# Substitutions in a minibinder against a Pontibacter DUF4440 protein

The target, a DUF4440 domain-containing protein from Pontibacter: MRKTIRTTLCTCFAVAVLLTGCNKAEGQQAEEAKADFTQVIPTLEAITADWNKGDLDAFLTVYDSDATFMLPSGPVGVEEMKGYYQEAFTESGTPTSTLSFDSLEVRPLGDRHALVTGRYILTAQDATQQSGRYSLVLAHTNGKWQILHDHSN

The starting minibinder, 88 residues long: MSEGEEELELEVVLAAAYPQFLYLNSVAKFHREHNIKQAYIFRDEDGDLVILFLLYNEEQREEVEEFIRELAEEMEATVLSFRLRRRQ

The two are predicted to dock like this:
Amino acid sequence: MRKTIRTTLCTCFAVAVLLTGCNKAEGQQAEEAKADFTQVIPTLEAITADWNKGDLDAFLTVYDSDATFMLPSGPVGVEEMKGYYQEAFTESGTPTSTLSFDSLEVRPLGDRHALVTGRYILTAQDATQQSGRYSLVLAHTNGKWQILHDHSN
Amino acid sequence: MSEGEEELELEVVLAAAYPQFLYLNSVAKFHREHNIKQAYIFRDEDGDLVILFLLYNEEQREEVEEFIRELAEEMEATVLSFRLRRRQ
């Protein structure tokens, strides 16, 4: 009969624990950082189809739920802006204009944000055209680009 | 170059015309109902709103100016100028 007492020599010092923690953090931080900026323009161009068929709910999904629009009165949220768009750009649920863009330019603002500048063109059915310039700030979150701020004039 | 051709432009300039997206439906309705040749809405380099009307004839000028004064009052904008030009 032998009683075997296992003496566990723990050579684990605070130094070993610190080294283990440091080594595991480095690779994850680097690989998570950068979004695909080539998808910014296709994302923006795709929403013109929703606008052009009068589907404002679909159009507005490109905006983050906390997005702001700069008006002369100051920034407003998505729900207030939806009300303005319904009044200005639909009649009885039918769109009154088509939307197109030109001169879109994308400037990365770090790894997961972008500034977009460009020109929008709204064409009414009777061919009246309204155009202007805008600046958009976008973020890439949860695998998609969304607009955080829209300043159009 | 020939300078006698009749392209009539009535340029309207408005200050404090914000936001400009509120203008398209009203201008498009006027364009349709008053048989205007064409209308463009944009901002100039000073940030003022320009509404450029292409007219078939000079008699249309008065009804455009009346429409613009009423629209500007409704939108709390200021009419800065009306300018009629004949262009090639």
């Amino acid at each position: 009969m032998r009683k075997t007492i296992r003496t566990t020599l723990c050579t684990c010092f605070a130094v070993a624990v610190l080294l283990t923690g440091c080594n595991k953090a480095e690779g994850q931080q680097a690989e998570e950082a950068k979004a695909d900026f080539t998808q910014v323009i296709p994302t923006l161009e795709a929403i013109t189809a929703d606008w052009n068929k009068g589907d404002l709910d679909a159009f507005l999904t490109v905006y983050d739920s906390d997005a702001t629009f700069m008006l002369p009165s100051g920034p407003v949220g998505v729900e207030e802006m939806k009300g303005y768009y319904q009044e200005a750009f639909t009649e009885s649920g039918t769109p009154t204009s088509t939307l197109s863009f030109d001169s879109l330019e994308v400037r990365p603002l770090g790894d997961r944000h972008a500034l977009v500048t460009g020109r929008y063109i709204l064409t009414a059915q009777d061919a009246t055209q309204q155009s202007g310039r805008y600046s958009l700030v976008l973020a890439h979150t949860n695998g998609k680009w969304q607009i955080l701020h829209d300043h159009s004039n | 170059m020939s300078e006698g051709e009749e392209e009539l432009e009535l340029e309207v300039v408005l200050a404090a015309a914000y936001p400009q997206f509120l203008y398209l439906n009203s201008v498009a309705k006027f364009h349709r109902e008053h048989n205007i040749k064409q209308a463009y809405i944009f901002r100039d380099e000073d940030g003022d709103l320009v509404i450029l009307f292409l007219l078939y004839n000079e008699e249309q000028r008065e009804e455009v100016e009346e429409f613009i004064r009423e629209l500007a009052e409704e939108m709390e904008a200021t009419v800065l100028s009306f300018r009629l030009r004949r262009r090639q």

The target site combined a helical patch around Met81, Tyr84 and Ala88 with strands carrying Tyr120, Leu122 and the stretch from Ala127 to Ser131. Pro72 and Asp126 lay in neighboring loops. The binder rested its first helix across this surface and paired its second strand with the target's backbone at Gln129 and Ser131.

All structures and binding effects described here were predicted, not measured. Each round altered the parent, meaning the best binder up to that point.

## Round 1: Leu24→Glu

Leu24→Glu came out far behind in the prediction. In the binder's first helix, Leu24 had nestled against target Leu122, Thr128 and Gln130, whereas the variant could not be placed reliably. Burying a carboxylate there probably cost too much, since charged groups prefer to stay hydrated.

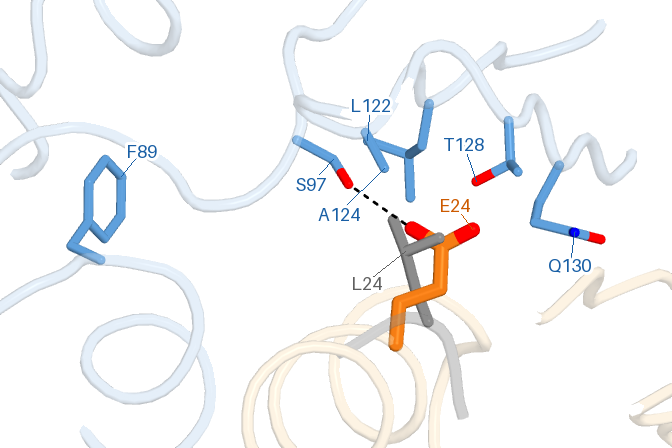
Leu24→Glu near target Leu122, Thr128 and Gln130, with the old side chain gray, the new one orange and target residues blue. These views use one predicted model apiece and draw its polar contacts as dashes; the text follows the consensus of the predictions, so the two can differ.

## Round 2: Phe21→Ile/His31→Lys

Phe21→Ile/His31→Lys scored about level with the parent and was not kept. On the binder helix, Phe21 had touched target Met81, Tyr84, Ala88 and Phe89; isoleucine met Trp51, Tyr85, Ala88 and Leu122. Binder Lys31 traded histidine's hydrogen bond to target Thr128 for a salt bridge with Asp126. Gains and losses may have cancelled.

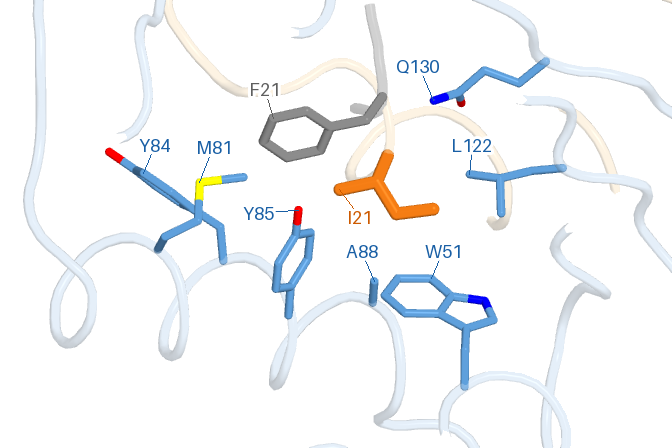
Phe21→Ile among target Trp51, Met81, Tyr84, Tyr85, Ala88 and Leu122.

## Round 3: Ala39→Thr/Tyr40→Leu

The calculation strongly disfavored Ala39→Thr/Tyr40→Leu. In the parent's second strand, Ala39 had paired backbone to backbone with target Gln129, which binder Tyr40 only grazed. The variant had no dependable binding pose. Strand pairing may have been disturbed, but either substitution could have been responsible.

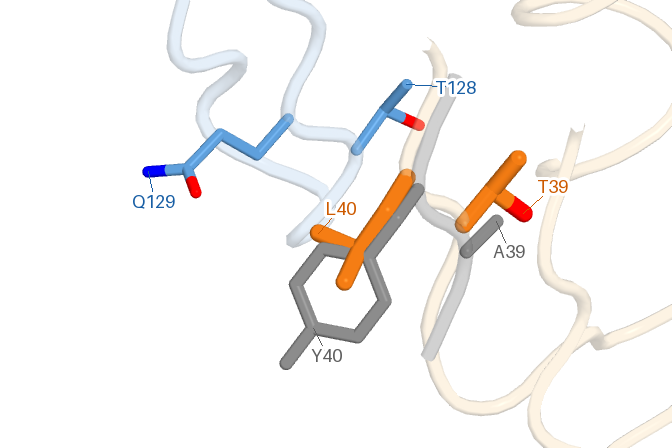
Ala39→Thr/Tyr40→Leu beside target Thr128 and Gln129.

## Round 4: Gln38→Tyr/Ala39→Thr

Gln38→Tyr/Ala39→Thr scored far below the parent. Binder Gln38 had hydrogen-bonded to the backbone of target Ala127, and again the variant's placement was uncertain. Threonine was common to this round and the last, suggesting that its branched side chain fitted poorly, although it was not tested alone.

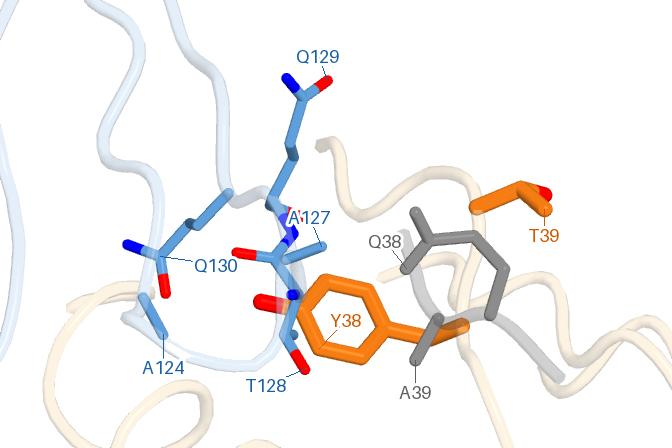
Gln38→Tyr/Ala39→Thr, overlaid on the parent's pose, near target Ala127, Thr128 and Gln129.

## Round 5: Leu24→Asn

Leu24→Asn was expected to reduce affinity sharply. No trustworthy pose replaced the one in which leucine met target Leu122, Thr128 and Gln130. Asparagine is neutral and close to leucine in size, so charge alone could not explain this position's sensitivity. The site appeared to need a nonpolar side chain.

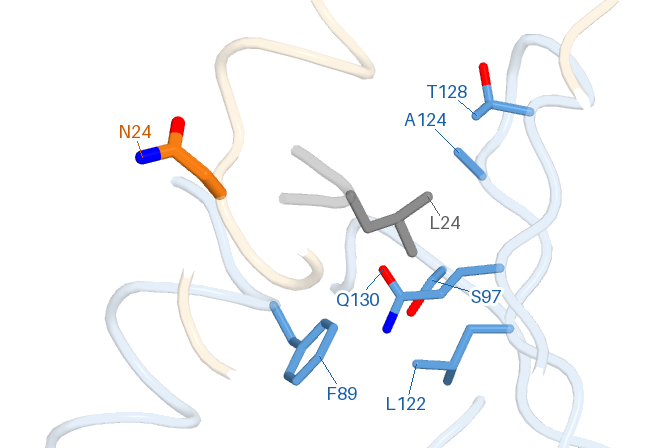
Leu24→Asn, overlaid on the parent's pose, near target Leu122, Thr128 and Gln130.

## Round 6: Gln20→Pro/His31→Lys

Gln20→Pro/His31→Lys came out ahead in the prediction and became the parent. Binder Gln20 had hydrogen-bonded to target Tyr120, Gln130 and Asn153, whereas proline simply rested against Gln130. Binder Lys31 gained a salt bridge to target Asp126 as binder Arg32 lost its own, and binder Tyr18 and Leu22 reached target Tyr84.

Proline often suits the start of a helix, and lysine complements an acidic loop, so either could have helped. Interface hydrogen bonds replace bonds to water, which may explain why some could be spared.

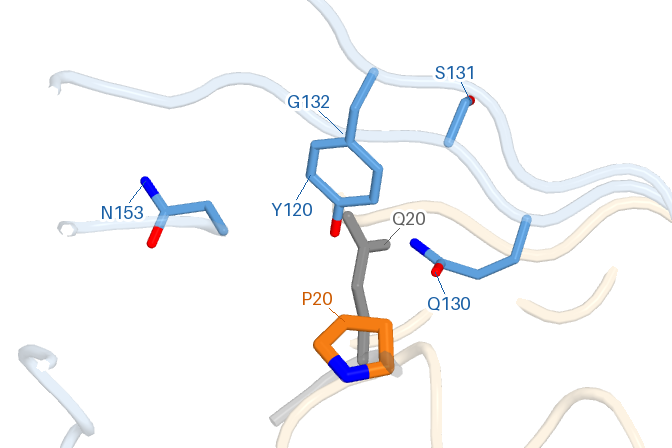
Gln20→Pro near target Tyr120, Gln130 and Asn153.

## Round 7: Tyr18→Leu/Ile41→Tyr

Tyr18→Leu/Ile41→Tyr was computed to be highly unfavorable. Tyr18, in a binder loop, had leaned on target Tyr84. Ile41, in the binder strand, had lain against target Gln130 while forming backbone hydrogen bonds with Gln129 and Ser131. The variant yielded no reliable complex. A bulky ring may have crowded the paired strands, though the loop substitution could also have contributed.

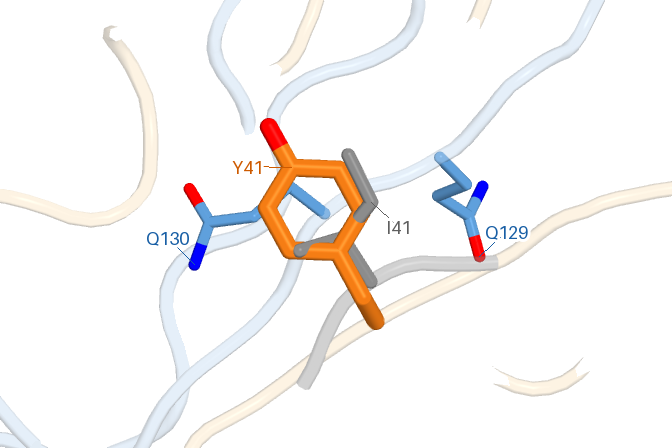
Ile41→Tyr beside target Gln129 and Gln130.

## Round 8: Val27→Leu

Val27→Leu scored below the parent. From the binder helix, the longer leucine settled against target Thr128, which valine had hardly reached. Meanwhile binder Phe21 exchanged target Tyr84 and Ala88 for Phe89, and binder Tyr18 moved from target Tyr84 to Pro72. The local gain may have come at the price of a less well seated helix.

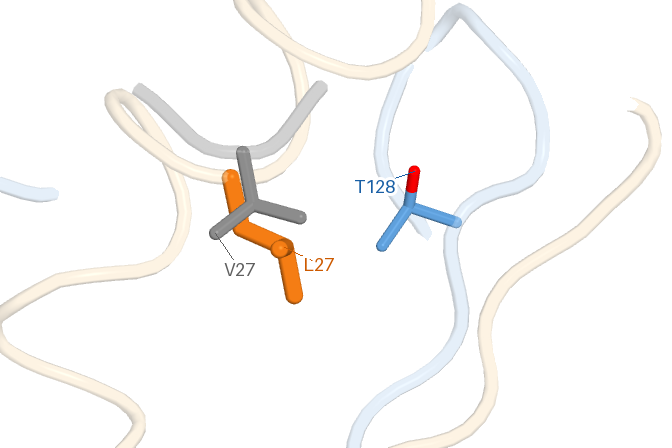
Val27→Leu next to target Thr128.

## Round 9: Pro20→Ala/Leu22→Met

Pro20→Ala/Leu22→Met was disfavored by the calculation. Alanine preserved proline's contact with target Gln130, while methionine kept leucine's contact with target Tyr84 but not Glu87. Binder Phe21 also lost target Ala88, although binder Asn25 gained a hydrogen bond to the target backbone at Glu87. Looser packing was a possible cause, attributable to neither substitution separately.

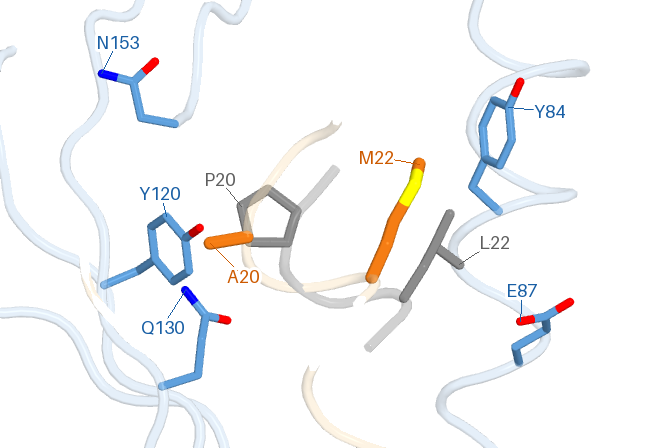
Pro20→Ala/Leu22→Met with target Tyr84, Glu87 and Gln130.

## Round 10: Ala39→Leu

Ala39→Leu fell far behind in the prediction. Leucine pressed against target Thr128, but the backbone hydrogen bond to target Gln129 disappeared, and binder Phe21 lost target Tyr84 and Ala88. Together with the threonine variants, this suggested that a small side chain here let the strands approach closely enough to pair.

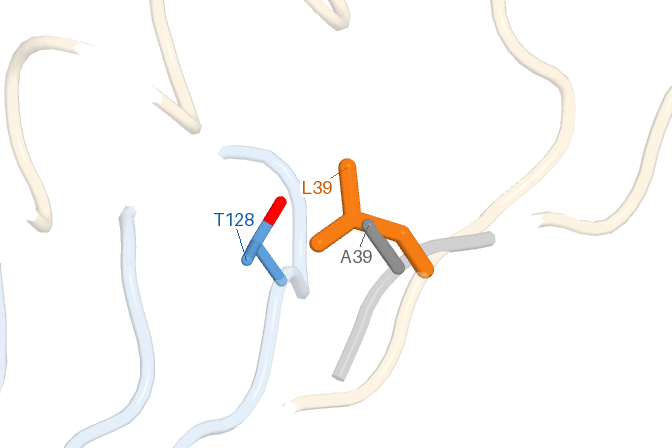
Ala39→Leu next to target Thr128.

## Round 11: Lys31→Asn/Tyr40→His

Lys31→Asn/Tyr40→His left predicted affinity essentially unchanged, and the parent stayed. Asparagine gave up lysine's salt bridge and hydrogen bond to target Asp126, bonding to Thr128 instead. Histidine only brushed target Gln129, where tyrosine had packed. Binder Ala39 gained a backbone hydrogen bond to target Thr128, so the new polar contacts may have offset the losses.

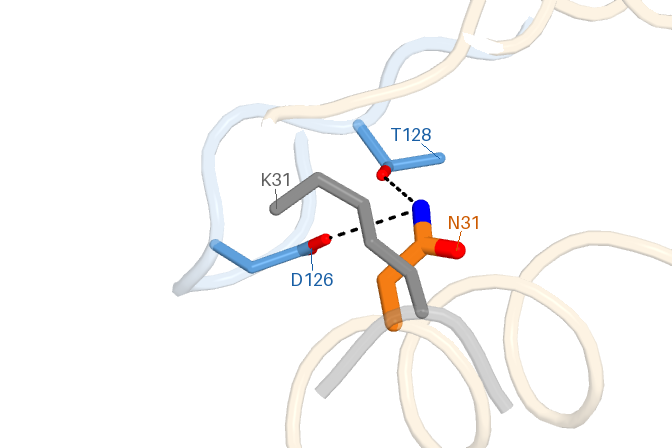
Lys31→Asn near target Asp126 and Thr128.

## Round 12: Ile41→His

A large reduction in affinity was expected from Ile41→His. Isoleucine had covered target Gln130 and paired through its backbone with Gln129 and Ser131; the variant found no convincing pose. Isoleucine's nonpolar, beta-branched side chain favors strand geometry, and a more polar ring probably served less well, consistent with the tyrosine in round 7.

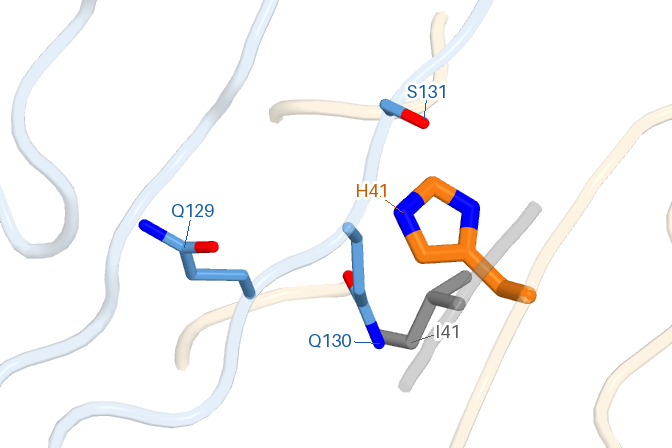
Ile41→His alongside target Gln129, Gln130 and Ser131.

## Round 13: Gln38→Arg

Gln38→Arg was computed to be roughly neutral and was not adopted. Glutamine's hydrogen bond to the backbone of target Ala127 vanished, and arginine made no lasting contact in its place. That bond therefore seemed to contribute little.

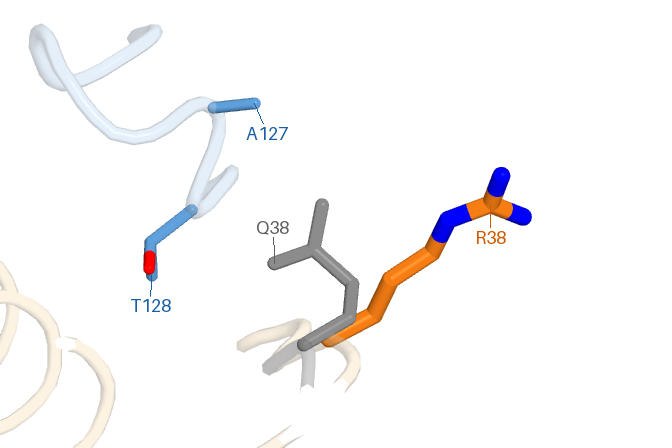
Gln38→Arg near target Ala127 and Thr128.

## Round 14: Arg32→Asp/Phe42→Asn

Arg32→Asp/Phe42→Asn came out behind in the prediction. Arg32 on the binder helix had rested against target Asp126, which the new aspartate scarcely reached. On the binder strand, Asn42 hydrogen-bonded to target Ser131, where phenylalanine had made little contact. Repulsion between the aspartates was a plausible penalty, though removing phenylalanine may also have mattered.

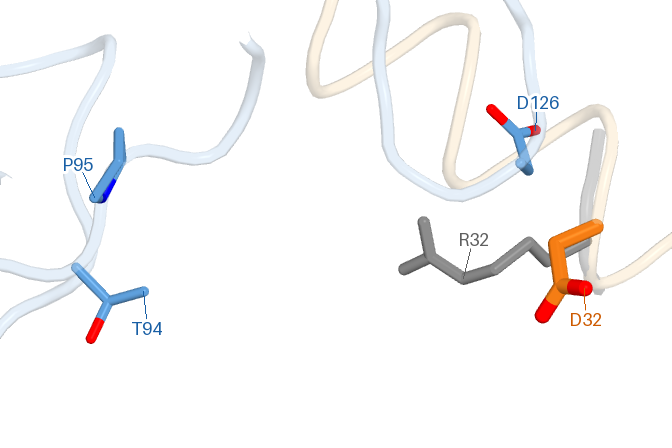
Arg32→Asp with target Thr94, Pro95 and Asp126.

## Round 15: Ala17→Glu/Ala28→Ser

The calculation favored Ala17→Glu/Ala28→Ser, and both substitutions were carried forward. On the binder helix, Ala28 had only skimmed the target, whereas serine hydrogen-bonded to target Asp126 and fitted against Thr128. Binder Arg32 also regained its salt bridge to target Asp126. In the binder loop, Glu17 remained as marginal to target Pro72 as alanine had been. The contacts pointed toward serine's hydroxyl, but its effect was not isolated.

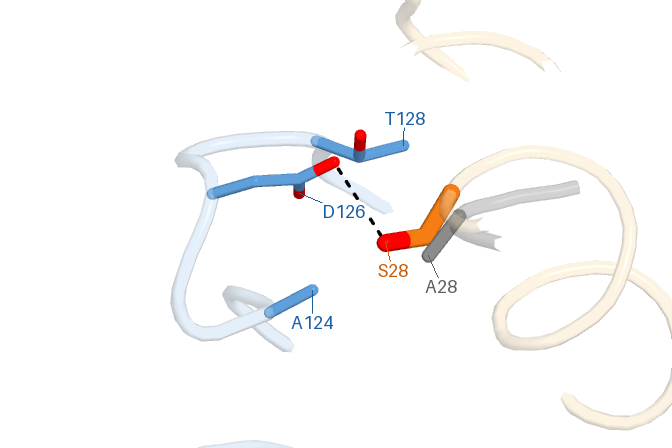
Ala28→Ser near target Ala124, Asp126 and Thr128.

## Round 16: Phe21→Gln/Phe42→Gln

Phe21→Gln/Phe42→Gln was computed to be unfavorable. Binder Phe21 had sat among target Met81, Tyr84, Tyr85 and Ala88; glutamine instead met target Phe89 and hydrogen-bonded to Tyr120. Binder Gln42 added a hydrogen bond to target Ser131. These polar gains apparently did not repay the loss of nonpolar surface, though, as in round 14, the role of binder Phe42 remained unresolved.

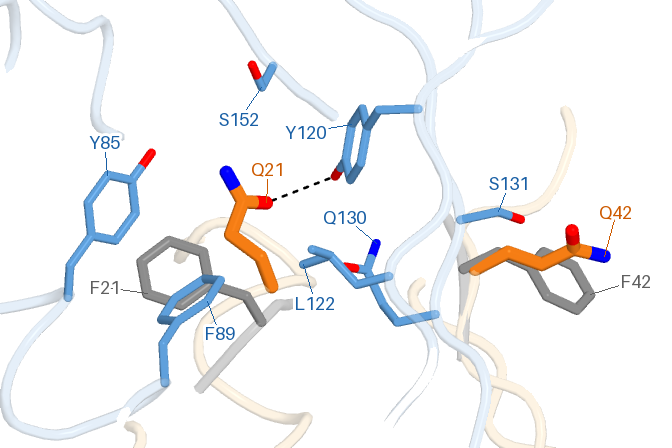
Phe21→Gln/Phe42→Gln with target Tyr85, Phe89, Tyr120 and Ser131.

## Round 17: Tyr18→Leu/Leu24→His

Tyr18→Leu/Leu24→His scored far below the parent. Binder Leu18 lost tyrosine's faint contact with target Tyr84, and binder Lys31 lost its salt bridge to target Asp126. Histidine still touched target Leu122, Thr128 and Gln130, so the contacts hardly explained so large a drop. A penalty for burying polar atoms would fit rounds 1 and 5, but Tyr18→Leu could not be excluded.

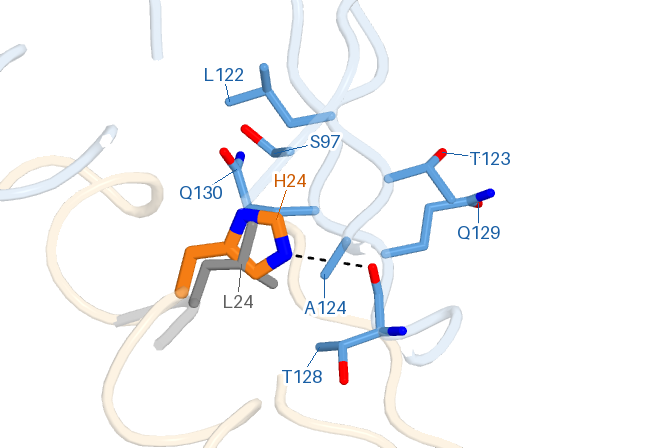
Leu24→His among target Leu122, Thr128 and Gln130.

## Round 18: Pro20→Gly

Pro20→Gly was expected to enhance affinity and was retained. Proline had lain against target Gln130 and Asn153, which glycine only grazed. In the preceding binder loop, Glu17 and Tyr18 now met target Pro72, and Pro19 met target Leu71, although binder Phe21 lost target Tyr84 and Ala88. Glycine's backbone freedom may have let the loop settle. Size alone was a doubtful explanation, since alanine had not helped when paired with Leu22→Met.

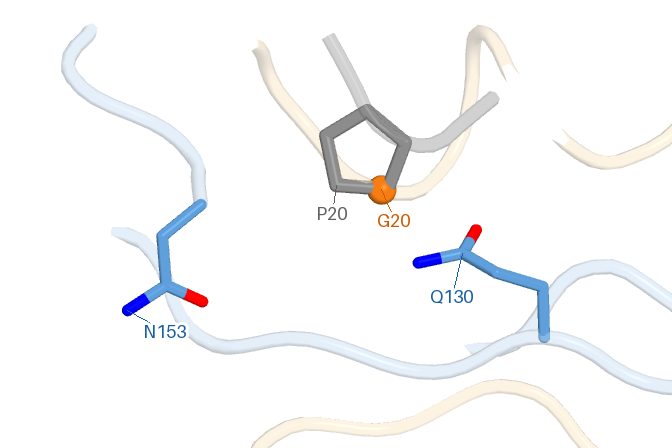
Pro20→Gly near target Gln130 and Asn153.

## The final design and what the target wants

The best design carried Ala17→Glu/Gln20→Gly/Ala28→Ser/His31→Lys and came out far ahead of the start in the prediction, with a confidently modelled interface.

Its sequence: MSEGEEELELEVVLAAEYPGFLYLNSVSKFKREHNIKQAYIFRDEDGDLVILFLLYNEEQREEVEEFIRELAEEMEATVLSFRLRRRQ

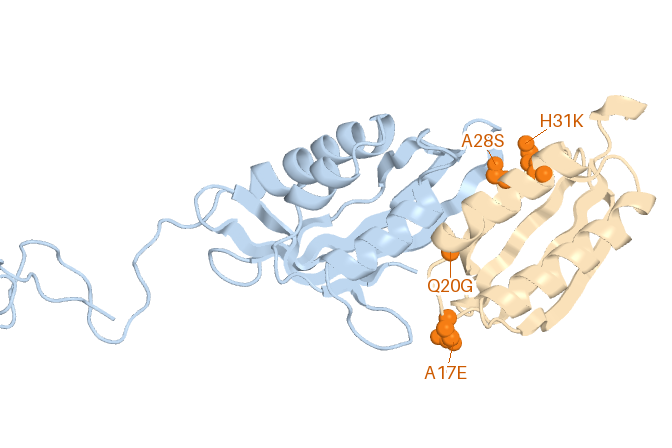
The whole final complex, with the target pale blue, the binder pale orange and side chains that differ from the start as orange spheres.

The predictions favored nonpolar anchors on the binder helix: above all Leu24 against target Leu122, Thr128 and Gln130, and less certainly Phe21 near target Met81 and Tyr85. Pairing with the target strand was best served by a small Ala39 and a beta-branched Ile41 in the binder.

Around target Asp126, the favored binder offered a small hydrogen-bond donor, Ser28, and positive charges at Lys31 and Arg32, although a variant with Asn31 did about as well as its parent. Glycine was preferred at binder position 20, while position 38 accepted glutamine or arginine.

The calculations argued against polar residues at binder position 24, extra bulk at 27 or 39, and polar rings at 41. Paired substitutions also cast doubt on an acid at 32, leucine at 18 and polar replacements at 21 or 42. Overall, they favored preserving the helix's packing and the strand's pairing over adding contacts that disturbed either.